# Side-chain changes in an antibody Fv designed against NIF3

The target was NGG1p interacting factor NIF3 from Campylobacterales, possibly a single domain: MIKNYQIIFYVPLGYCEVVKETMFEAGAGKVGNYEACAFQTKGEGQFRPIKEANPFLGEKDKLEKVAEYKVEMLCMGDKLEGAVKAMKKAHPYEEVAYGVFEMLEV

The starting Fv was: VH: QVQLVQSGAEVKKPGSSVKVSCKASGGSDGIYGISWVRQAPGQGLEYLGWIITTINMTKYNEKFKGRVTITADKSTSTAYMELSSLRSEDTAVYYCARLLDQKLDSKDKAYWGQGTMVTVSS VL: DVVMTQSPLSLPVTLGQPASISCRSSQSLLMFLGIKLLYWFQQRPGQSPRRLIYKASNRDSGVPDRFSGSGSGTDFTLKISRVEAEDVGVYYCMQGLDLILTFGQGTKLEIK

Backbone model:
């Protein structure tokens, strides 16, 4: 039995479309007779630097806020590994903020 | 060490097309993230578009209204830029370049081709 | 589109003196984890451009340490601590916030 999953990831605004497209090509975002299915919400990510990794952020320990998309996409289990690999390959960060959630049938 | 070598200068008439090549030497992955930028005489740099061969995608500057086509041939490590419906204001040096890191949170290298002069005159 | 505005557009400098070039973006170039998507290029007369600074403050390989970059989310500066004759050329900032890249107008540095 092939299970459904929800993939959630966070991406800079200018890279959202390219990451989604590579995941669709890997088989994510197919729901019935529809393809390229995704939902994205423009939002505000936040972080506070706790090390001196970037002196041009202003002061250490200052809370910073940045615009980004939260993207949600359904994926069948047999396409999941390929879709997550495609997401990471296309994503502008080496360390991607994402989660994968198994969906229950009710 | 990657070098980007472009095709030679071209003289074209208005309404025609030009296709400029950009060959990466020194590695098969040298064409990843190839951008095309032009510079009219005495003017600044203007972005045309980008081909991202790792995800098989192109992105274009909308100013060119579909007149620009960017392709790549991984077997020859060569990228191409074709500009159609040429006008006199398209006279410029056309550069291919690797402008950005593939991963924004890691280091990568940047390279520019030597430039290709395209002259559009009647 | 992200608009990049440089000042000054013309910068005559005496040999051995400092130079400073400003670049302002219409949108914050700050990304998650503090990455600033601002890049500086140098174009010497008759040559292709080359990258000097990536991600606002990091010198590229082979770039002399007299070049430094700094900046906030929308305001960025390229500094040359002591101008040398080989520094003559045009300097461009560029944003990497989206896949439609944009450049500043350029700053022509000349020895007076």
């Amino acid at each position: 039995m092939i299970k459904n999953y929800q993939i959630i990831f966070y991406v800079p605004l200018g890279y959202c479309e390219v990451v989604k497209e590579t995941m669709f090509e890997a088989g994510a975002g197919k729901v019935g007779n529809y393809e390229a299915c995704a939902f994205q919400t423009k939002g505000e990510g936040q972080f506070r630097p706790i090390k001196e990794a970037n002196p041009f952020l202003g002061e250490k320990d200052k809370l910073e806020k940045v615009a980004e998309y939260k993207v949600e996409m359904l994926c069948m289990g047999d396409k999941l590994e390929g879709a997550v690999k495609a997401m990471k390959k296309a994503h502008p960060y080496e360390e991607v903020a994402y989660g994968v959630f198994e969906m229950l049938e009710v | 060490q990657v070098q980007l070598v472009q095709s030679g200068a071209e003289v074209k008439k208005p309404g025609s097309s030009v296709k400029v090549s950009c060959k990466a030497s020194g590695g098969s992955d040298g064409i990843y993230g190839i951008s095309w930028v032009r510079q009219a005489p005495g003017q600044g740099l203007e972005y045309l578009g980008w081909i991202i061969t790792t995800i098989n995608m192109t992105k274009y500057n909308e100013k060119f209204k579909g007149r620009v086509t960017i392709t790549a041939d991984k077997s020859t490590s060569t990228a191409y830029m074709e500009l159609s419906s040429l006008r006199s204001e398209d006279t410029a040096v056309y550069y291919c370049a690797r402008l950005l890191d593939q991963k924004l949170d890691s280091k990568d290298k940047a390279y520019w081709g030597q430039g290709t002069m395209v002259t559009v005159s009647s | 589109d992200v608009v990049m505005t440089q000042s000054p557009l013309s910068l005559p400098v005496t040999l051995g003196q400092p130079a400073s070039i400003s670049c302002r973006s219409s949108q914050s170039l700050l990304m998650f984890l503090g990455i600033k998507l601002l890049y500086w290029f140098q174009q010497r007369p008759g040559q292709s451009p080359r990258r000097l600074i990536y991600k606002a403050s990091n010198r590229d390989s082979g770039v002399p340490d007299r070049f430094s970059g700094s900046g906030s989310g929308t305001d960025f500066t390229l500094k040359i601590s002591r101008v040398e004759a080989e520094d003559v050329g045009v300097y461009y900032c560029m944003q990497g916030l989206d896949l439609i890249l944009t450049f500043g107008q350029g700053t022509k540095l000349e020895i007076k």

Binder residues carry the prefix H: (heavy chain) or L: (light chain), and target residues have none. Numbering is sequential along each chain.

The site combined helical residues, including Tyr15, Val18 and Lys89, with the His91–Glu95 loop and the strand residues Phe47 and Val66. Initially, CDR-H3 lay along the loop, CDR-H2 and CDR-L3 met the helical surface, and CDR-L1 reached the strands. All structures and outcomes were computed predictions of the interface, not measurements. Each trial modified the parent sequence, meaning the best design up to that point, and was compared with it.

## Trial 1: L:Leu33Phe

L:Leu33Phe in CDR-L1 was predicted to boost binding and was carried forward. Leucine had only grazed Phe47, whereas phenylalanine rested against Tyr93. Neighbouring L:Phe32 also gained contacts with Gly45, Gln46 and Glu68, so the benefit may have been partly indirect.

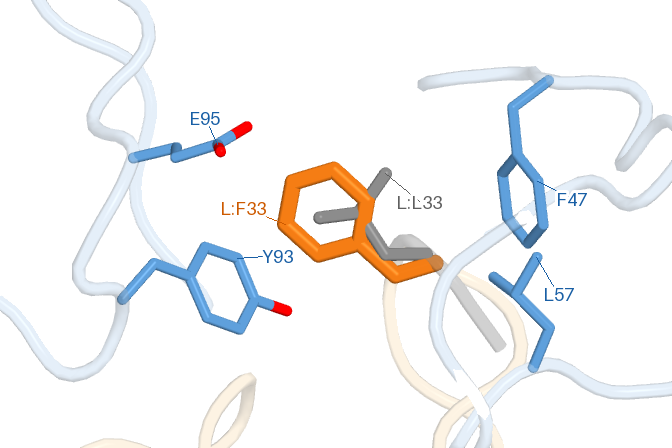
L:Leu33Phe is shown with the old side chain gray, the new one orange, and target Phe47, Leu57, Tyr93 and Glu95 blue. Only one of the repeated predictions is pictured each time, with dashes for its possible hydrogen bonds; a bond that most other predictions lack is treated as absent in the text.

## Trial 2: H:Met57Leu

H:Met57Leu in CDR-H2 left predicted binding about the same and was not adopted. Leucine kept methionine's contact with Val18 but not with Glu21, suggesting that the latter was dispensable.

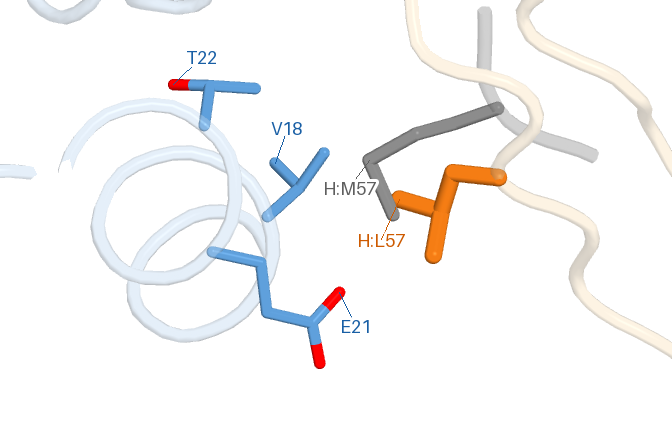
H:Met57Leu is shown with Val18, Glu21 and Thr22.

## Trial 3: L:Phe32Thr and L:Leu97Asp

With L:Phe32Thr and L:Leu97Asp, predicted binding was weaker, and the parent sequence stood. Threonine retained the Tyr93 interactions but gave up packing against Gly45, Gln46, Phe47, Val66 and Glu68. In CDR-L3, aspartate, like leucine, merely skirted Gly14 and Tyr15. Lost strand coverage was the likelier cause, although the changes were not separated.

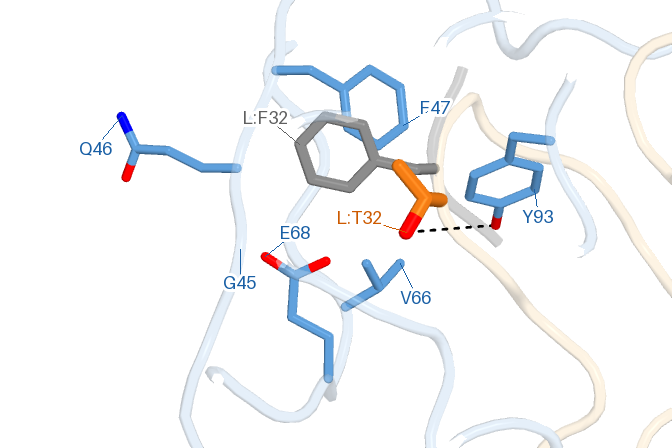
L:Phe32Thr is shown with Phe47, Val66, Glu68 and Tyr93.

## Trial 4: L:Phe32Arg

L:Phe32Arg was predicted to be tolerated, without displacing the parent sequence. Arginine covered less of the strands but still lay against Phe47, Glu68 and Tyr93. Its new salt bridge to Glu68 may have offset the lost packing.

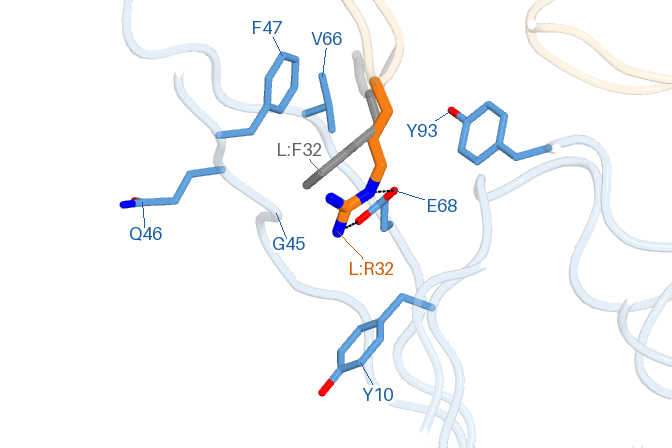
L:Phe32Arg is shown with Phe47, Val66, Glu68 and Tyr93.

## Trial 5: H:Gln102Ile and H:Asp105Gln

The CDR-H3 variant carrying H:Gln102Ile and H:Asp105Gln was predicted to bind more tightly and became the parent sequence. H:Gln102 had scarcely reached Pro92, whereas isoleucine settled against Tyr15 and Val18. H:Gln105 kept aspartate's hydrogen bond to the Glu94 backbone but not that to Glu95. Either added hydrophobic contact or removal of a negative charge beside these glutamates could explain the gain.

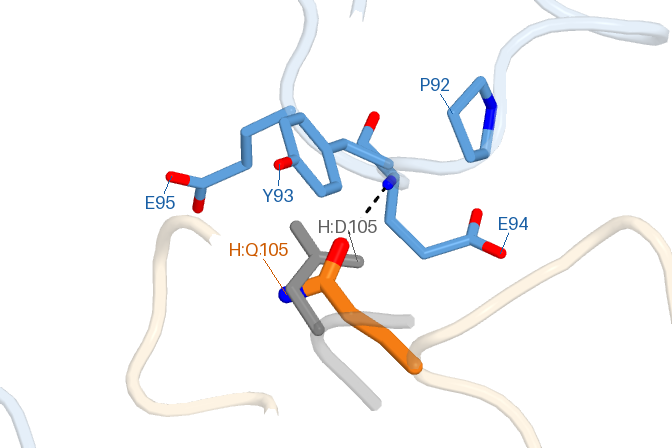
H:Asp105Gln is shown with Pro92, Tyr93, Glu94 and Glu95.

## Trial 6: L:Phe33Ala and L:Ser57Asp

Together, L:Phe33Ala and L:Ser57Asp made little difference to predicted binding, and neither was kept. Alanine lost the ring's contact with Tyr93, while the CDR-L2 aspartate came just within reach of Phe56. L:Phe32 also withdrew from Gly45 and Gln46. The contacts did not explain why these losses were tolerated.

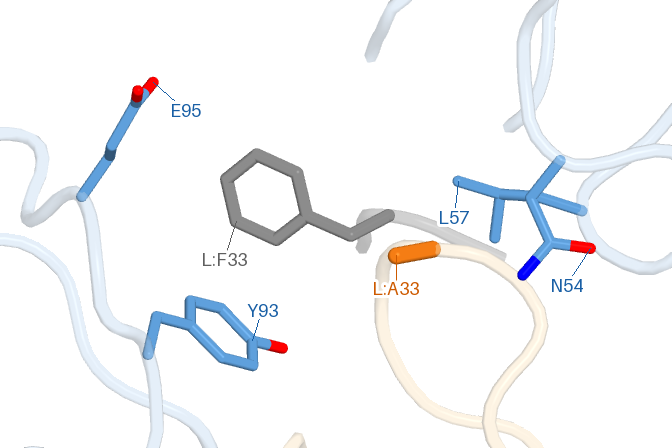
L:Phe33Ala is shown with Asn54, Leu57, Tyr93 and Glu95.

## Trial 7: H:Met57His and H:Lys103Thr

H:Met57His with H:Lys103Thr was predicted to diminish binding and was set aside. Lysine had donated hydrogen bonds to the backbone of Lys88, Lys89 and His91, where a helix gives way to a loop. Threonine, much shorter, made none of them. That loss probably outweighed histidine's new hydrogen bond to Glu21.

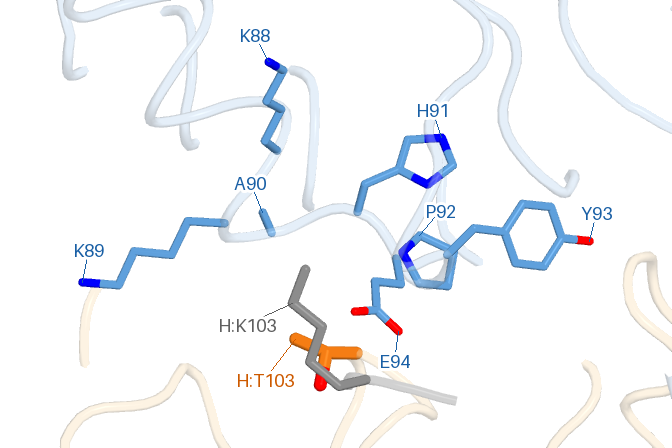
H:Lys103Thr is shown with the Lys88–Glu94 segment.

## Trial 8: H:Ile55Tyr and H:Lys103Val

H:Ile55Tyr and H:Lys103Val made the Fv less likely to bind, by the model, and were discarded. Tyrosine added Thr22 to isoleucine's contact with Glu25, but valine had no lasting hold on the target, and H:Leu104 separated from Tyr15 and Pro92. Though again confounded by a second change, the result suggested that lysine's amino group anchored CDR-H3.

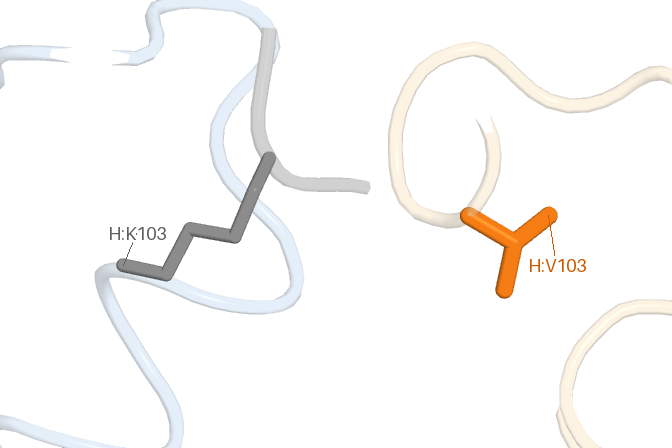
H:Lys103Val is shown with the old binder superimposed on the new pose.

## Trial 9: H:Ile31Trp and L:Phe33Lys

The pairing of H:Ile31Trp and L:Phe33Lys was predicted to be tolerated but was not retained. In CDR-H1, tryptophan lost isoleucine's packing against Lys89 and Ala90. Lysine left Tyr93 and only brushed Phe47 and Glu95. The lost contacts appeared nonessential in this combination.

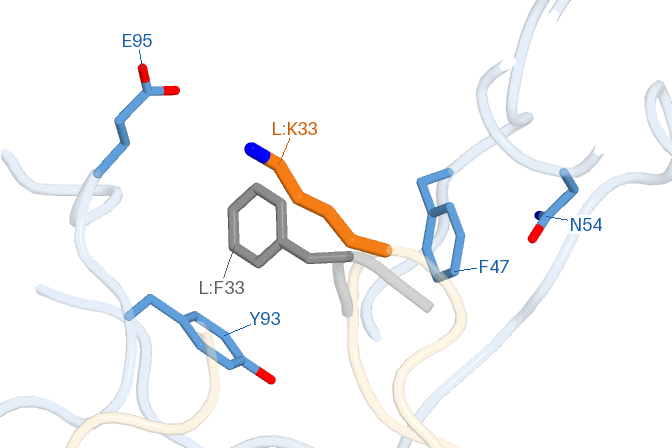
L:Phe33Lys is shown with Phe47, Asn54, Tyr93 and Glu95.

## Trial 10: H:Leu104Asp

H:Leu104Asp was predicted to be damaging, so leucine stayed. It had packed against Tyr15 and Pro92 and formed a main-chain hydrogen bond with Pro92. Aspartate made no stable contact, and the flanking residues lost hydrogen bonds to Lys89 and Glu94. A carboxylate, costly to strip of water, probably suited this largely nonpolar patch poorly.

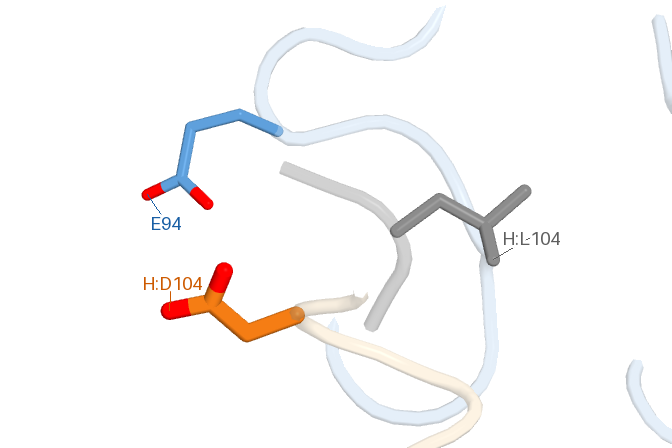
H:Leu104Asp is shown with Glu94, the old binder superimposed on the new pose.

## Trial 11: L:Phe32Leu and L:Leu37Trp

The Fv bearing L:Phe32Leu and L:Leu37Trp was predicted to bind more weakly and was dropped. The binder shifted on the target, leaving L:Leu32 against only Lys65 and Val66 and taking H:Leu104 off Tyr15. L:Trp37, like the leucine it replaced, hardly engaged Tyr15, so its bulk added no evident packing.

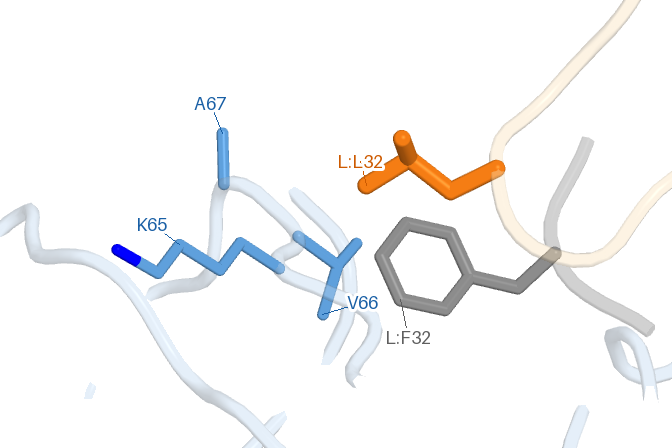
L:Phe32Leu is shown with Lys65, Val66 and Ala67, the old binder superimposed on the new pose.

## Trial 12: L:Phe32Leu

L:Phe32Leu alone left predicted binding essentially unchanged, and the parent sequence stood. Leucine preserved packing against Phe47, Val66, Glu68 and Tyr93, and its backbone still hydrogen-bonded to Tyr93. An aromatic ring thus seemed unnecessary, and the preceding loss pointed to L:Leu37Trp, alone or in combination.

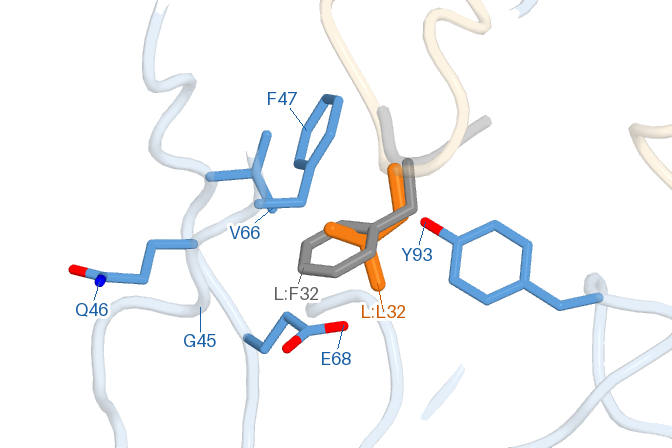
L:Phe32Leu is shown with Phe47, Val66, Glu68 and Tyr93.

## Trial 13: L:Met31Leu

After L:Met31Leu, predicted binding was stronger, and the change entered the parent sequence. Both side chains lay against Pro12, so the contacts offered no explanation. The less flexible leucine may lose less freedom on binding.

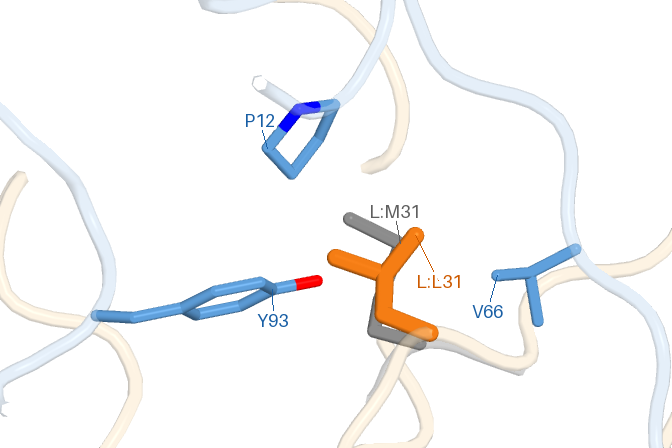
L:Met31Leu is shown with Pro12, Val66 and Tyr93.

## Trial 14: H:Gly33Leu and L:Phe33Tyr

Combining H:Gly33Leu with L:Phe33Tyr was predicted to be advantageous, and both were kept. Neither glycine nor leucine at the CDR-H1 position engaged the target consistently, and tyrosine met Tyr93 as phenylalanine had. Elsewhere, H:Gln105 gained packing against Tyr93 and L:Leu30 left Glu64. An effect on loop shape was possible, but neither change could be credited individually.

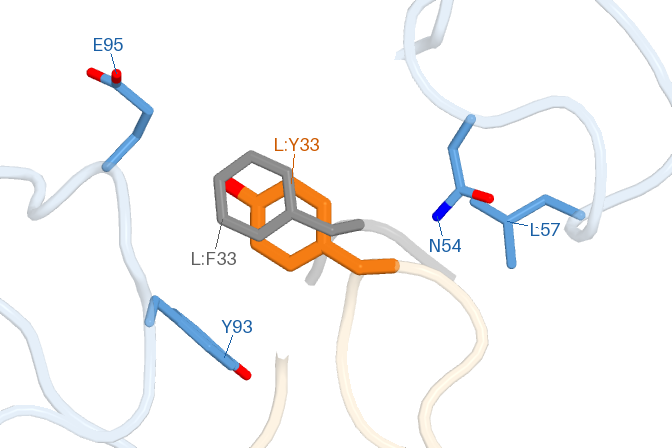
L:Phe33Tyr is shown with Asn54, Leu57, Tyr93 and Glu95.

## Trial 15: L:Phe32Trp and L:Lys36Tyr

With L:Phe32Trp and L:Lys36Tyr, predicted binding was far weaker, and the pair was rejected. Tryptophan still met Phe47, Val66 and Tyr93 but lost the other strand contacts and the backbone hydrogen bond to Tyr93. Tyrosine gave up lysine's contact with Phe56. Heavy-chain contacts with Tyr15, Val18 and Lys89 also suffered, suggesting that added bulk in CDR-L1 disturbed the wider interface.

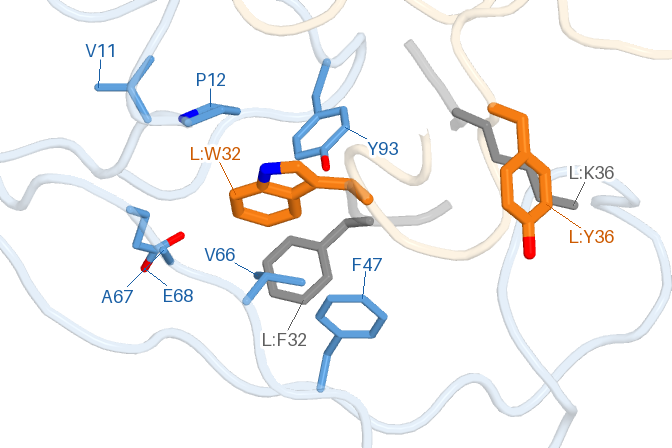
L:Phe32Trp and L:Lys36Tyr are shown with Pro12, Phe47, Val66, Glu68 and Tyr93.

## Trial 16: L:Phe32Tyr and L:Gly34His

L:Phe32Tyr plus L:Gly34His was predicted to diminish binding greatly and was not adopted. Tyrosine gained a hydrogen bond to Glu68 but covered less of the strands and lost its backbone bond to Tyr93. Histidine reached Pro49, whereas glycine had skimmed Asn54, Phe56 and Leu57. L:Leu31 also left Pro12, and L:Gly96 lost its hydrogen bond to Tyr15. Either the added hydroxyl or the loss of glycine's flexibility may have displaced CDR-L1.

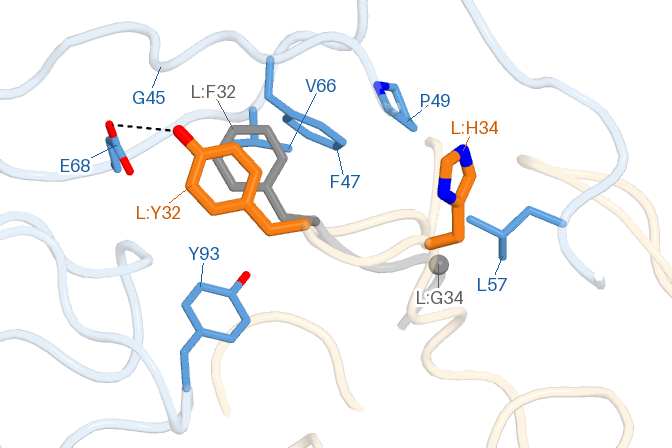
L:Phe32Tyr and L:Gly34His are shown with Phe47, Pro49, Leu57, Val66, Glu68 and Tyr93.

## The resulting design

The best design came from trial 14: VH: QVQLVQSGAEVKKPGSSVKVSCKASGGSDGIYLISWVRQAPGQGLEYLGWIITTINMTKYNEKFKGRVTITADKSTSTAYMELSSLRSEDTAVYYCARLLDIKLQSKDKAYWGQGTMVTVSS VL: DVVMTQSPLSLPVTLGQPASISCRSSQSLLLFYGIKLLYWFQQRPGQSPRRLIYKASNRDSGVPDRFSGSGSGTDFTLKISRVEAEDVGVYYCMQGLDLILTFGQGTKLEIK

It differed from the start by H:Gly33Leu, H:Gln102Ile, H:Asp105Gln, L:Met31Leu and L:Leu33Tyr. Its predicted binding was far stronger, and its interface was modelled with confidence.

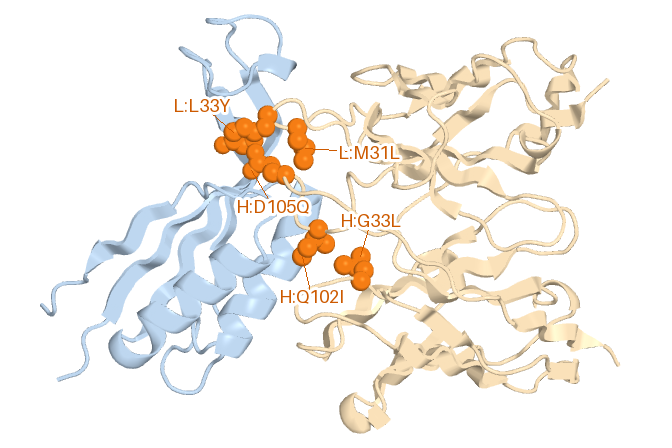
The final complex is shown with the target pale blue, the binder pale orange, and side chains differing from the start as orange spheres.

## What the predictions favored

In CDR-H3, the predictions favored H:Lys103, long enough to hydrogen-bond to the backbone of Lys88, Lys89 and His91, flanked by nonpolar H:Ile102 and H:Leu104 over Tyr15, Ala90 and Pro92. Neutral H:Gln105 beside Glu94 was favored jointly with H:Ile102.

In CDR-L1, they favored L:Leu31 against Pro12 and a side chain at L:32 spanning the strands and Tyr93. Phenylalanine, leucine and arginine served comparably there. The best design had an aromatic residue at L:33, although paired changes showed latitude at that position, and H:57 accepted methionine or leucine against Val18.

The predictions argued against aspartate at H:104 and, on the evidence of paired changes, against short side chains at H:103, threonine at L:32 and tryptophan at L:37. The largest predicted losses came from enlarging L:Phe32 while also placing a ring at L:34 or L:36.